Scientist: The target is an aminopeptidase from Gammaproteobacteria, possibly just one domain of it: MRKDKKKVVGEPMSDEQVAVFMTFRPRDAGESVDLYMLTRAYRGLRAHDFARFLEMFQAAGHDVNAVDADGRTMLQILREHAQAEEYVAALEAVGARAID

The starting binder is an antibody Fv, numbered sequentially along each chain: VH: QVQLVQSGAEVKKPGASVKVSCKASGYTFTDYIINWVRQATGQGLEWMGWMDPEDGDTGYAQKFQGRVTMTRNTSISTAYMELSSLRSEDTAVYYCARDKTERGLSFLFAFAVWGQGTTVTVSS VL: QSVLTQPPSVSAAPGQKVTISCSGSSSNIGRFDVYWYQQLPGTAPKLLIYSNSKRPSGIPDRFSGSKSGTSATLGITGLQTGDEADYYCGTLALGGTVDLVFGGGTKLTVL

Computed backbone of the complex, before any changes:
């Protein structure tokens, strides 16, 4: 990722800037598009903007419970990450689940 | 002067590919997103996708997913758009355009700087 | 068949005012900012309005933009023969994907 400049404190990211994360696609044809987008959004958005992304993501018909090659959802993956509590809460708020 | 200069006109047969170049000058190439927009004769504008010159990330319009590839060579400040499996409906002027502001500051999709256009004609 | 609907043409005399409409839906204009482009004959498009109503440097204030609900409007006052061009609105559209979409364009004739 090239040098990113921080937004001014208190200035919200625009809906357009959040929506850009819905244009990302994996290079590997076998990779879940939905999980890839969730991963990119987690890495690129602060938690409150990630929650806004999830609303758009679901409104567009994407699956918050998409799984990786090991059958894990984004919720399961992030529960193993330190300091991801707000992102986990955002996922839970839109109905994300751990799937065995 | 901020400028985008595109490669010359192309004539192609159906089924071929075309690669249009867009050379940037007057600014730091890797700081701004490049978009590609096309316009068939007598028709409106059609967005094809964006490309981030810093890392090569892209987002393609649904219509072109699977047929378009957008790349760059940062050492010569040049963006490329390649469209494959050409059809007569792909006959158009192809534009590169730069966003108004730096990536990550405010606006995406506000195209303040445009190339002069590259005419691609697809005929059998 | 554009997702955003613009009148195909409008006309007015020099010095007069014209407005150009752009109709969309809650998934595009109702959610995202609207942009306007001017395309003079034989040239690339030029950004006139961004973020619904803002003018880039060099665009005179006789060009104005506004948005209400799912519709946007470009206003041009003090019409000049040099304003004769095609005008396009654009915005993001949220569907199964996110695409930038343009209106079909409006040809302005200055009579």
């Amino acid at each position: 990722m090239r040098k990113d400049k921080k937004k001014v404190v208190g200035e919200p990211m625009s809906d357009e800037q959040v929506a850009v994360f819905m244009t990302f696609r994996p290079r590997d044809a076998g990779e879940s598009v939905d999980l890839y987008m969730l991963t990119r959004a987690y890495r690129g958005l602060r938690a409150h903007d990630f929650a806004r992304f999830l609303e758009m993501f679901q409104a567009a018909g994407h699956d918050v419970n998409a799984v990786d090659a090991d059958g894990r959802t984004m919720l399961q993956i992030l529960r193993e990450h330190a300091q991801a509590e707000e992102y986990v809460a955002a996922l839970e708020a839109v109905g994300a689940r751990a799937i065995d | 002067q901020v400028q985008l200069v595109q490669s010359g006109a192309e004539v192609k047969k159906p089924g071929a590919s075309v690669k249009v170049s867009c050379k940037a000058s007057g600014y730091t190439f890797t700081d701004y997103i490049i978009n590609w927009v096309r316009q068939a004769t007598g028709q409106g504008l059609e967005w094809m996708g964006w490309m981030d010159p810093e890392d090569g990330d892209t987002g393609y319009a649904q219509k072109f997913q699977g047929r378009v590839t957008m790349t760059r060579n940062t050492s010569i400040s040049t963006a490329y758009m390649e469209l494959s499996s050409l059809r007569s409906e792909d006959t158009a002027v192809y534009y590169c355009a730069r966003d108004k502001t730096e990536r990550g500051l405010s606006f995406l999709f506000a195209f303040a700087v445009w190339g002069q256009g590259t005419t691609v004609t697809v005929s059998s | 068949q554009s997702v955003l609907t613009q009148p195909p043409s409008v006309s007015a005399a020099p010095g007069q005012k014209v407005t150009i409409s752009c109709s969309g839906s809650s998934s595009n204009i109702g959610r995202f900012d609207v942009y306007w482009y001017q395309q003079l004959p034989g040239t690339a498009p030029k950004l006139l309005i961004y973020s619904n109503s803002k003018r880039p440097s060099g665009i005179p204030d006789r060009f104005s933009g506004s948005k209400s609900g799912t519709s946007a409007t470009l206003g041009i006052t003090g019409l000049q023969t040099g304003d004769e061009a095609d005008y396009y609105c654009g915005t993001l559209a949220l569907g199964g994907t996110v695409d930038l979409v343009f209106g079909g364009g409006t040809k302005l004739t200055v009579l």

How does it sit?

Colleague: The structures and binding effects all come from computed models, not measurements. I'll mark binder residues VH or VL; unmarked ones are the target's. VH W50 packs against V20 and F24 and hydrogen-bonds to T23, while VH D57 forms a salt bridge with R40. In CDR-H3, VH R103 meets M1, and VH L108 and VH F109 cover V20. VL F32, VL D33 and VL L92 gather around E16. VL L94 touches M56, VL V98 rests against A19 and M22, and VL G96 makes a backbone hydrogen bond to H62.

Scientist: Suppose I say that VL G96W with VL V98R would impair recognition of the target. True?

Colleague: True, predicted recognition suffers, so the starting design stays. VL W96 adds packing against H62, but VL R98 leaves M22 for V20 and T23, and VH W50 loses its hold on V20 and F24 and its bond to T23. The long arginine may intrude on that patch.

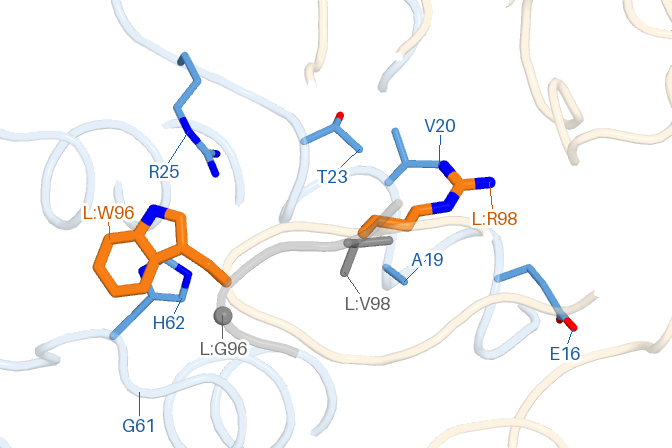
VL V98R and VL G96W near A19, V20, T23 and H62, with old side chains gray, new ones orange and target residues blue. Dashes in these pictures mark polar contacts in a single prediction; the text goes by what most predictions agree on, which may be fewer bonds.

Scientist: True or false: VL F32H with VL D33H changes binding very little.

Colleague: False; predicted binding deteriorates sharply. The original pair lies along the helix at D15, E16 and A19. This candidate cannot be placed reliably, so what the histidines do is unclear.

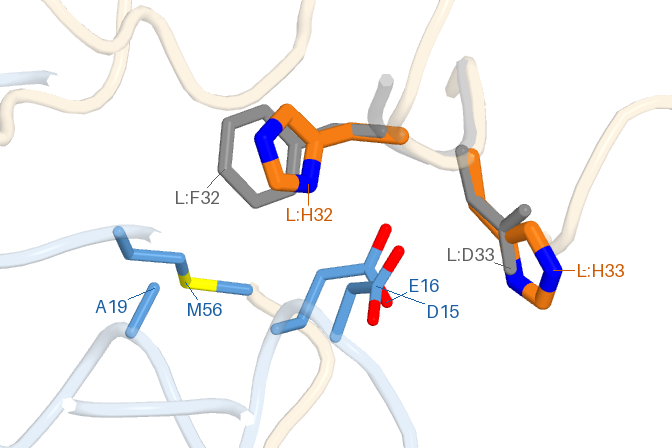
VL F32H and VL D33H, laid onto the earlier design's pose, beside D15, E16 and A19.

Scientist: What do VH S106T, VH L108I and VL T97S do to binding?

Colleague: They strengthen it in the model, and all carry forward. VL T97 only grazes R25, whereas serine hydrogen-bonds to it. VH 106 stays peripheral, and VH 108 gives up V20. The smaller serine may position its hydroxyl more easily, though its effect isn't isolated.

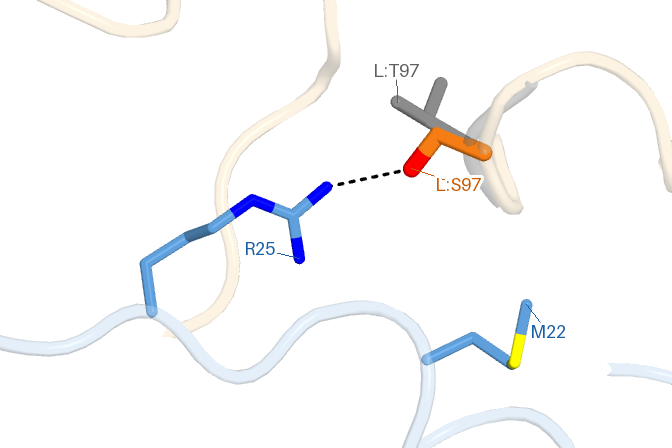
VL T97S beside M22 and R25.

Scientist: Relative to the best design so far, VH G59R, VH G104K and VL G96V would favor binding. True or false?

Colleague: False; expected binding is about the same, and they aren't kept. Arginine at VH 59 reaches T23 and F24, and VL V96 adds a backbone bond to R25, while VH K104 finds no lasting partner. VH W50 loses V20, T23 and F24, so gains and losses may cancel.

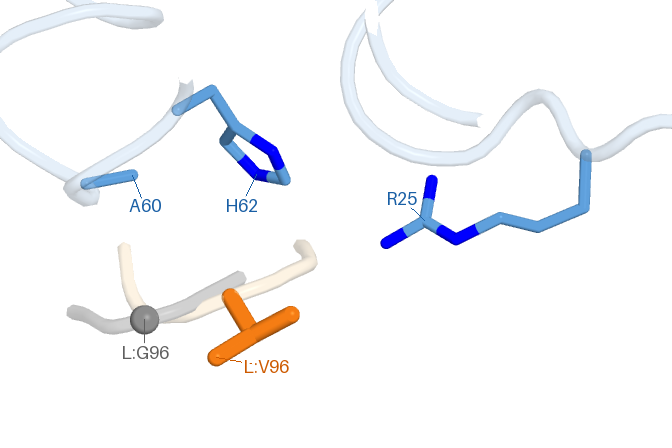
VL G96V beside R25, A60 and H62.

Scientist: Would a candidate with VH R103Y and VL V98L bind less well?

Colleague: Yes, much less well, by prediction. The tyrosine removes a positive charge near K3 and lies along M1, R2 and K3, while the leucine keeps valine's partners. VH W50 loses V20 and VL S97 loses its bond to R25, but the contacts don't fully explain so large a drop.

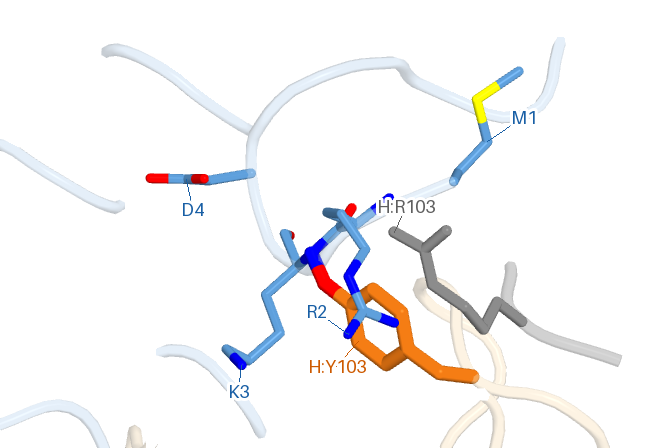
VH R103Y beside M1, R2 and K3.

Scientist: Could VH G59P, VL F32Y and VL D33T cost the binder some grip?

Colleague: Yes, the modelled grip loosens greatly, and no dependable pose emerges. Proline might distort the backbone where glycine skims T23, or the VL mutations might disturb the fit around E16.

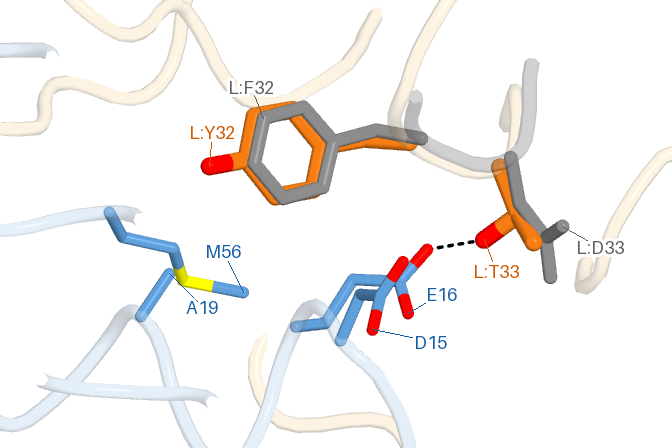
VL F32Y and VL D33T with D15, E16, A19 and M56.

Scientist: VH D52L, VH T106S and VL S97D would impair recognition. Is that true?

Colleague: Yes, severely, according to the predictions. VL D97 turns the hydrogen bond with R25 into a salt bridge, and VH 106 still just brushes Q17. But leucine at VH 52 forfeits aspartate's salt bridge to K3, and VH L105 loses a backbone bond to Q17. Those losses may outweigh the new charge pair.

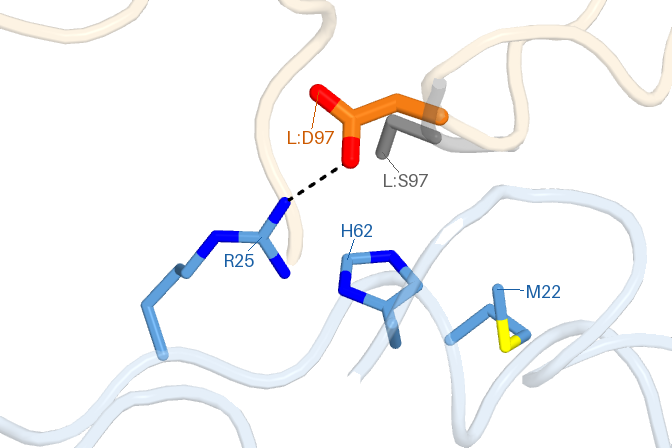
VL S97D beside M22, R25 and H62.

Scientist: True or false: against the best design so far, VH I108P with VL G96R makes little difference.

Colleague: False; computed binding improves, and both mutations are kept. VL R96 retains the backbone bond to H62 and adds what glycine cannot: packing against H62, a hydrogen bond to the G61 backbone and a salt bridge with D34. VH P108 settles against E16 and Q17, where isoleucine has no stable contact. Either mutation, or both, could be responsible.

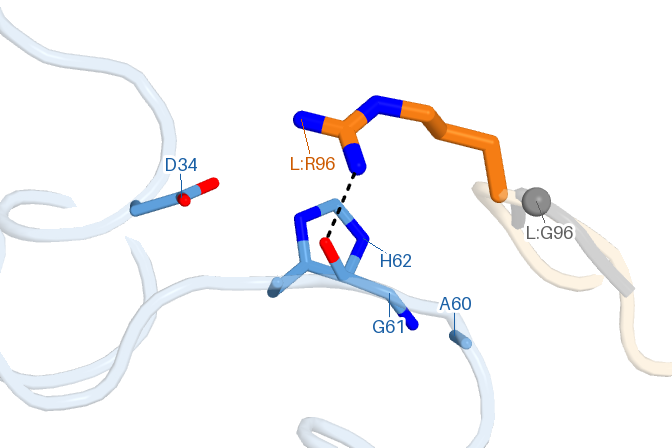
VL G96R beside D34, G61 and H62.

Scientist: What happens to binding with VH W50Q, VL L94I and VL V98L?

Colleague: It is predicted to weaken greatly, and the binder shifts. Glutamine keeps the T23 bond and F24 contact but lacks tryptophan's reach across K3 and V20. VL I94 loses A60, VL L98 adds T23, and K3 parts from VH D55 and VH D57. The broad ring may help hold that arrangement together.

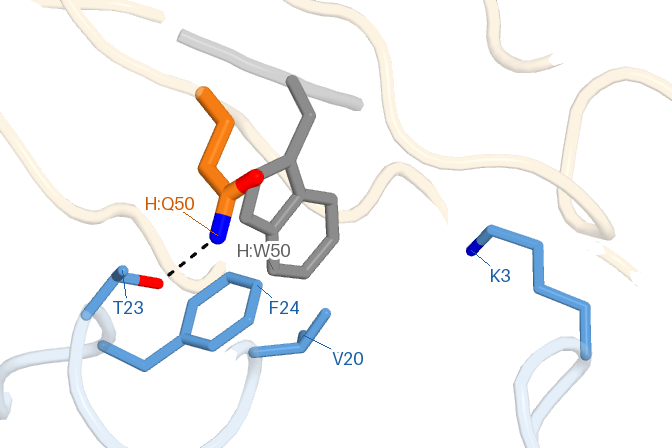
VH W50Q beside K3, V20, T23 and F24.

Scientist: VH D55M, VH D57Q and VH P108R would favor binding. True or false?

Colleague: False; the model disfavors them. Both aspartates' salt bridges to K3 disappear, as does that of VH D52, and glutamine offers R40 a hydrogen bond in place of a charge pair. VH R108 leaves E16 and Q17. Neutral side chains seem a poorer match for the basic patch at K3 and R40.

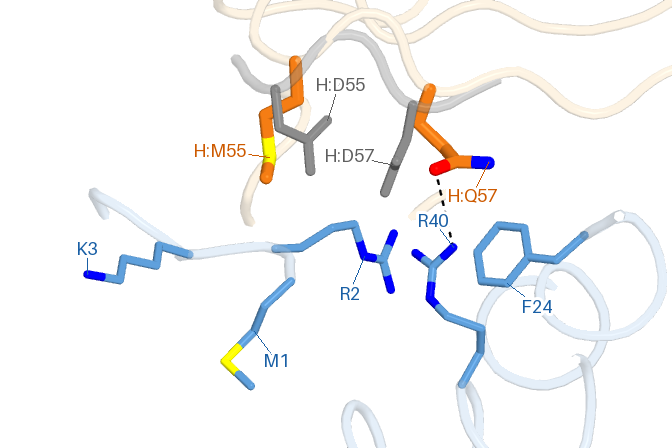
VH D57Q and VH D55M near R2, K3, F24 and R40.

Scientist: Would the VH D52V and VL R96M candidate bind less well than the best design so far?

Colleague: Yes, it is expected to bind far less well. Valine touches K3 but cannot pair with its charge, and VH D55 and VH D57 lose their bridges to it too. Methionine keeps only the backbone bond to H62. Both sites apparently need more than bulk.

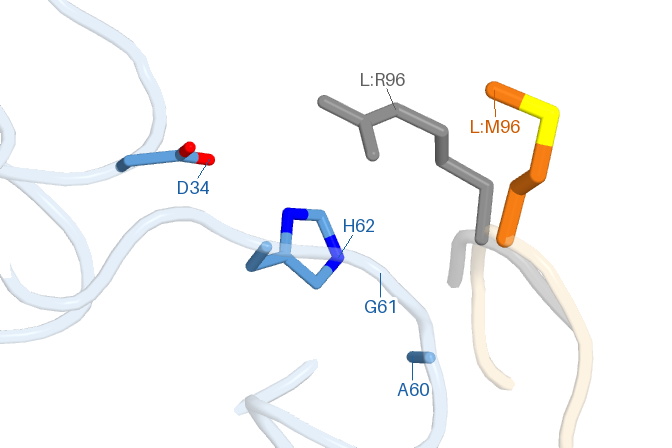
VL R96M with D34, G61 and H62.

Scientist: Could VH D57A with VL R96L loosen the grip?

Colleague: Yes, the predicted grip is much looser. Alanine is short and uncharged, giving up the bridges to K3 and R40, while leucine loses D34 and G61. New backbone bonds to K5 and K6 elsewhere don't seem to compensate.

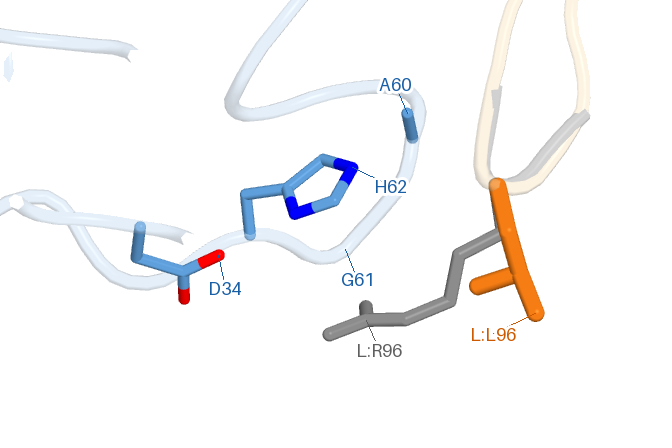
VL R96L with D34, G61 and H62.

Scientist: Say that VH R103G, VH L105Y and VH P108F would impair recognition. True?

Colleague: Not true; computed recognition holds steady, and the best design so far stays. VH R103 only skims V8 by now, so glycine probably sacrifices little. The tyrosine keeps E11 but loses V8, and the phenylalanine trades E16 and Q17 for V20.

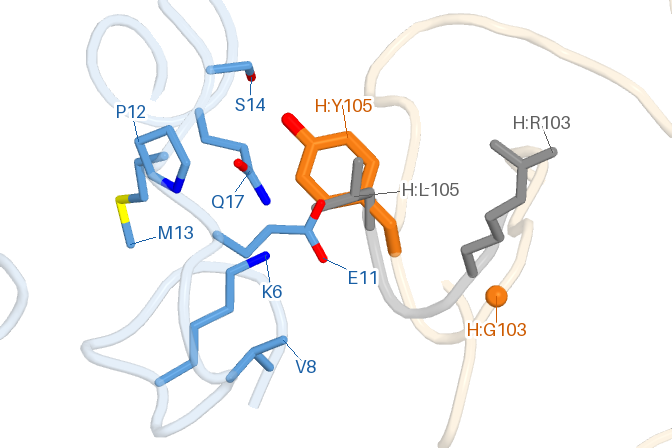
VH L105Y and VH R103G near V8, E11 and Q17.

Scientist: True or false: VH D57S, VH G59E and VL G95I hardly change binding.

Colleague: False; modelled binding falls steeply, with no trustworthy pose to interpret. Serine removes the charge that pairs with K3 and R40. The glycines, which scarcely meet T23 and A60, may also leave little room for side chains.

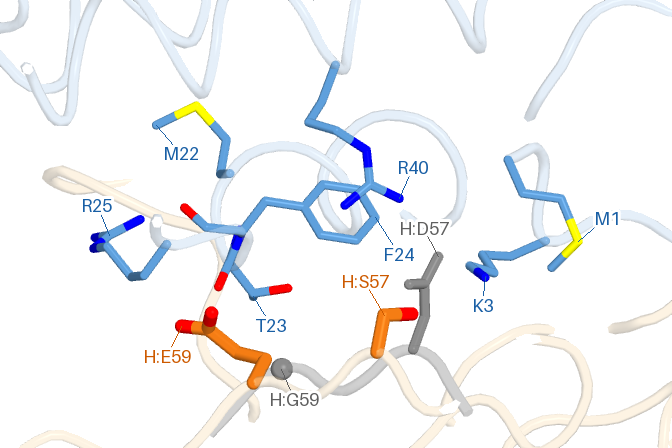
VH D57S and VH G59E, laid onto the earlier design's pose, near K3, T23, F24 and R40.

Scientist: What do VL F32S and VL R96K do to binding?

Colleague: They weaken it greatly in the prediction, and the pose moves. Serine cannot replace the ring's packing across D15, E16, A19 and M56. Lysine keeps the positive charge yet misses D34 and G61, which suggests that arginine's longer reach and forked tip matter.

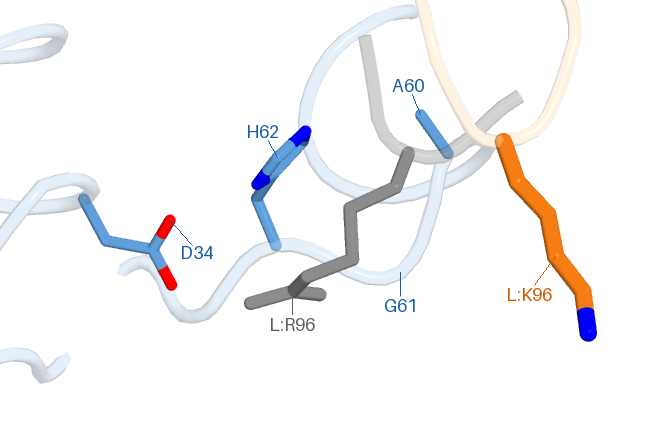
VL R96K with D34, A60, G61 and H62.

Scientist: Is it true that VH F109N, VL R96F and VL V98Y would favor binding?

Colleague: No, they are predicted to disfavor it strongly. The candidate's placement is too uncertain to read new contacts. It removes a hydrophobic ring from V20 and the charge facing D34, and puts a large ring where valine fits against A19 and M22.

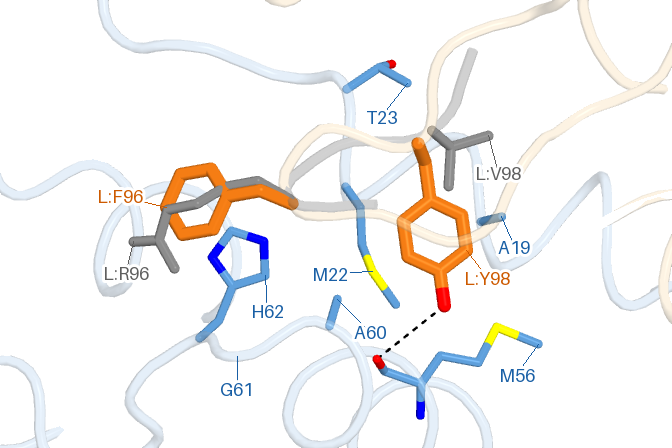
VL R96F and VL V98Y with A19, M22, G61 and H62.

Scientist: Would a candidate carrying VH R103Y, VH F109Q and VL R96K bind less well?

Colleague: Yes, far less well in the model. The tyrosine finds K5, but glutamine abandons V20, as does VH W50, and lysine keeps only the backbone bond to H62. VH F107 gains contact with A19 and V20, seemingly without making up the difference.

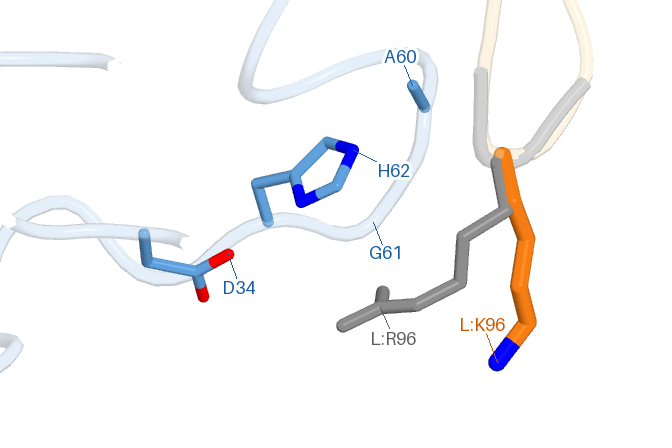
VL R96K near D34, G61 and H62.

Scientist: Could VH R103G with VH L105F cost any grip?

Colleague: No, the expected grip stays as before, and the mutations aren't adopted. Glycine drops a marginal touch on V8, and phenylalanine meets Q17 instead of V8 and E11. This part of CDR-H3 looks adaptable.

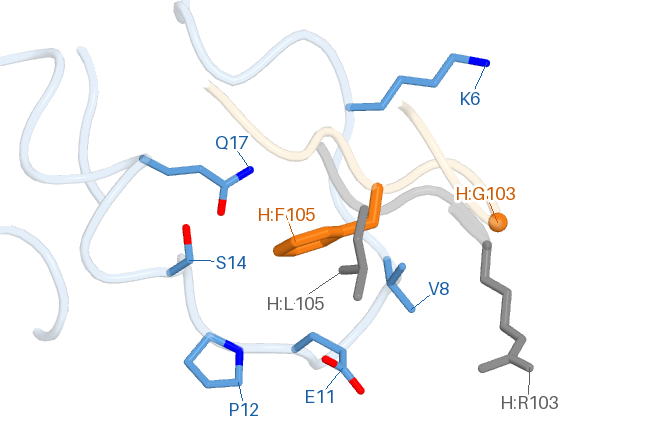
VH L105F and VH R103G near V8, E11 and Q17.

Scientist: Which design is best overall?

Colleague: The one carrying VH S106T, VH L108P, VL G96R and VL T97S. It has a confidently modelled interface and is predicted to bind far better than the start: VH: QVQLVQSGAEVKKPGASVKVSCKASGYTFTDYIINWVRQATGQGLEWMGWMDPEDGDTGYAQKFQGRVTMTRNTSISTAYMELSSLRSEDTAVYYCARDKTERGLTFPFAFAVWGQGTTVTVSS VL: QSVLTQPPSVSAAPGQKVTISCSGSSSNIGRFDVYWYQQLPGTAPKLLIYSNSKRPSGIPDRFSGSKSGTSATLGITGLQTGDEADYYCGTLALGRSVDLVFGGGTKLTVL

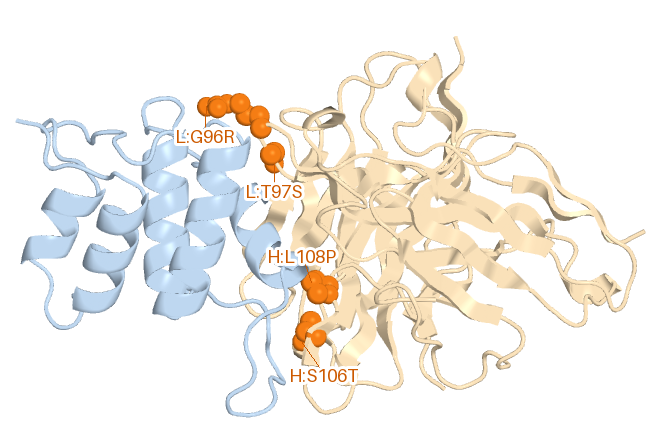
The final complex, with the target pale blue, the binder pale orange and side chains that differ from the start as orange spheres.

Scientist: So what does this target want from a binder?

Colleague: The predictions favor a hydrophobic center flanked by matched charges, though the mutations come in groups, so individual roles are inferred. In the center, they favor aromatic rings at VH W50 and VH F109 over V20, another at VL F32 against the same helix, and compact VL V98 beside A19 and M22. Around it, they favor aspartates at VH 52, VH 55 and VH 57 facing K3, with the last also reaching R40. They also favor arginine at VL 96 for D34, G61 and H62, and a small hydroxyl side chain at VL 97 for R25.

VH 105 tolerates aromatics alongside glycine at VH 103, and VH 108 accepts proline or, in that setting, phenylalanine. The predictions argue against neutralizing the CDR-H2 aspartates, swapping the central rings for polar side chains, enlarging VL 98, changing VL F32 and VL D33 together, or replacing VL R96, even with lysine.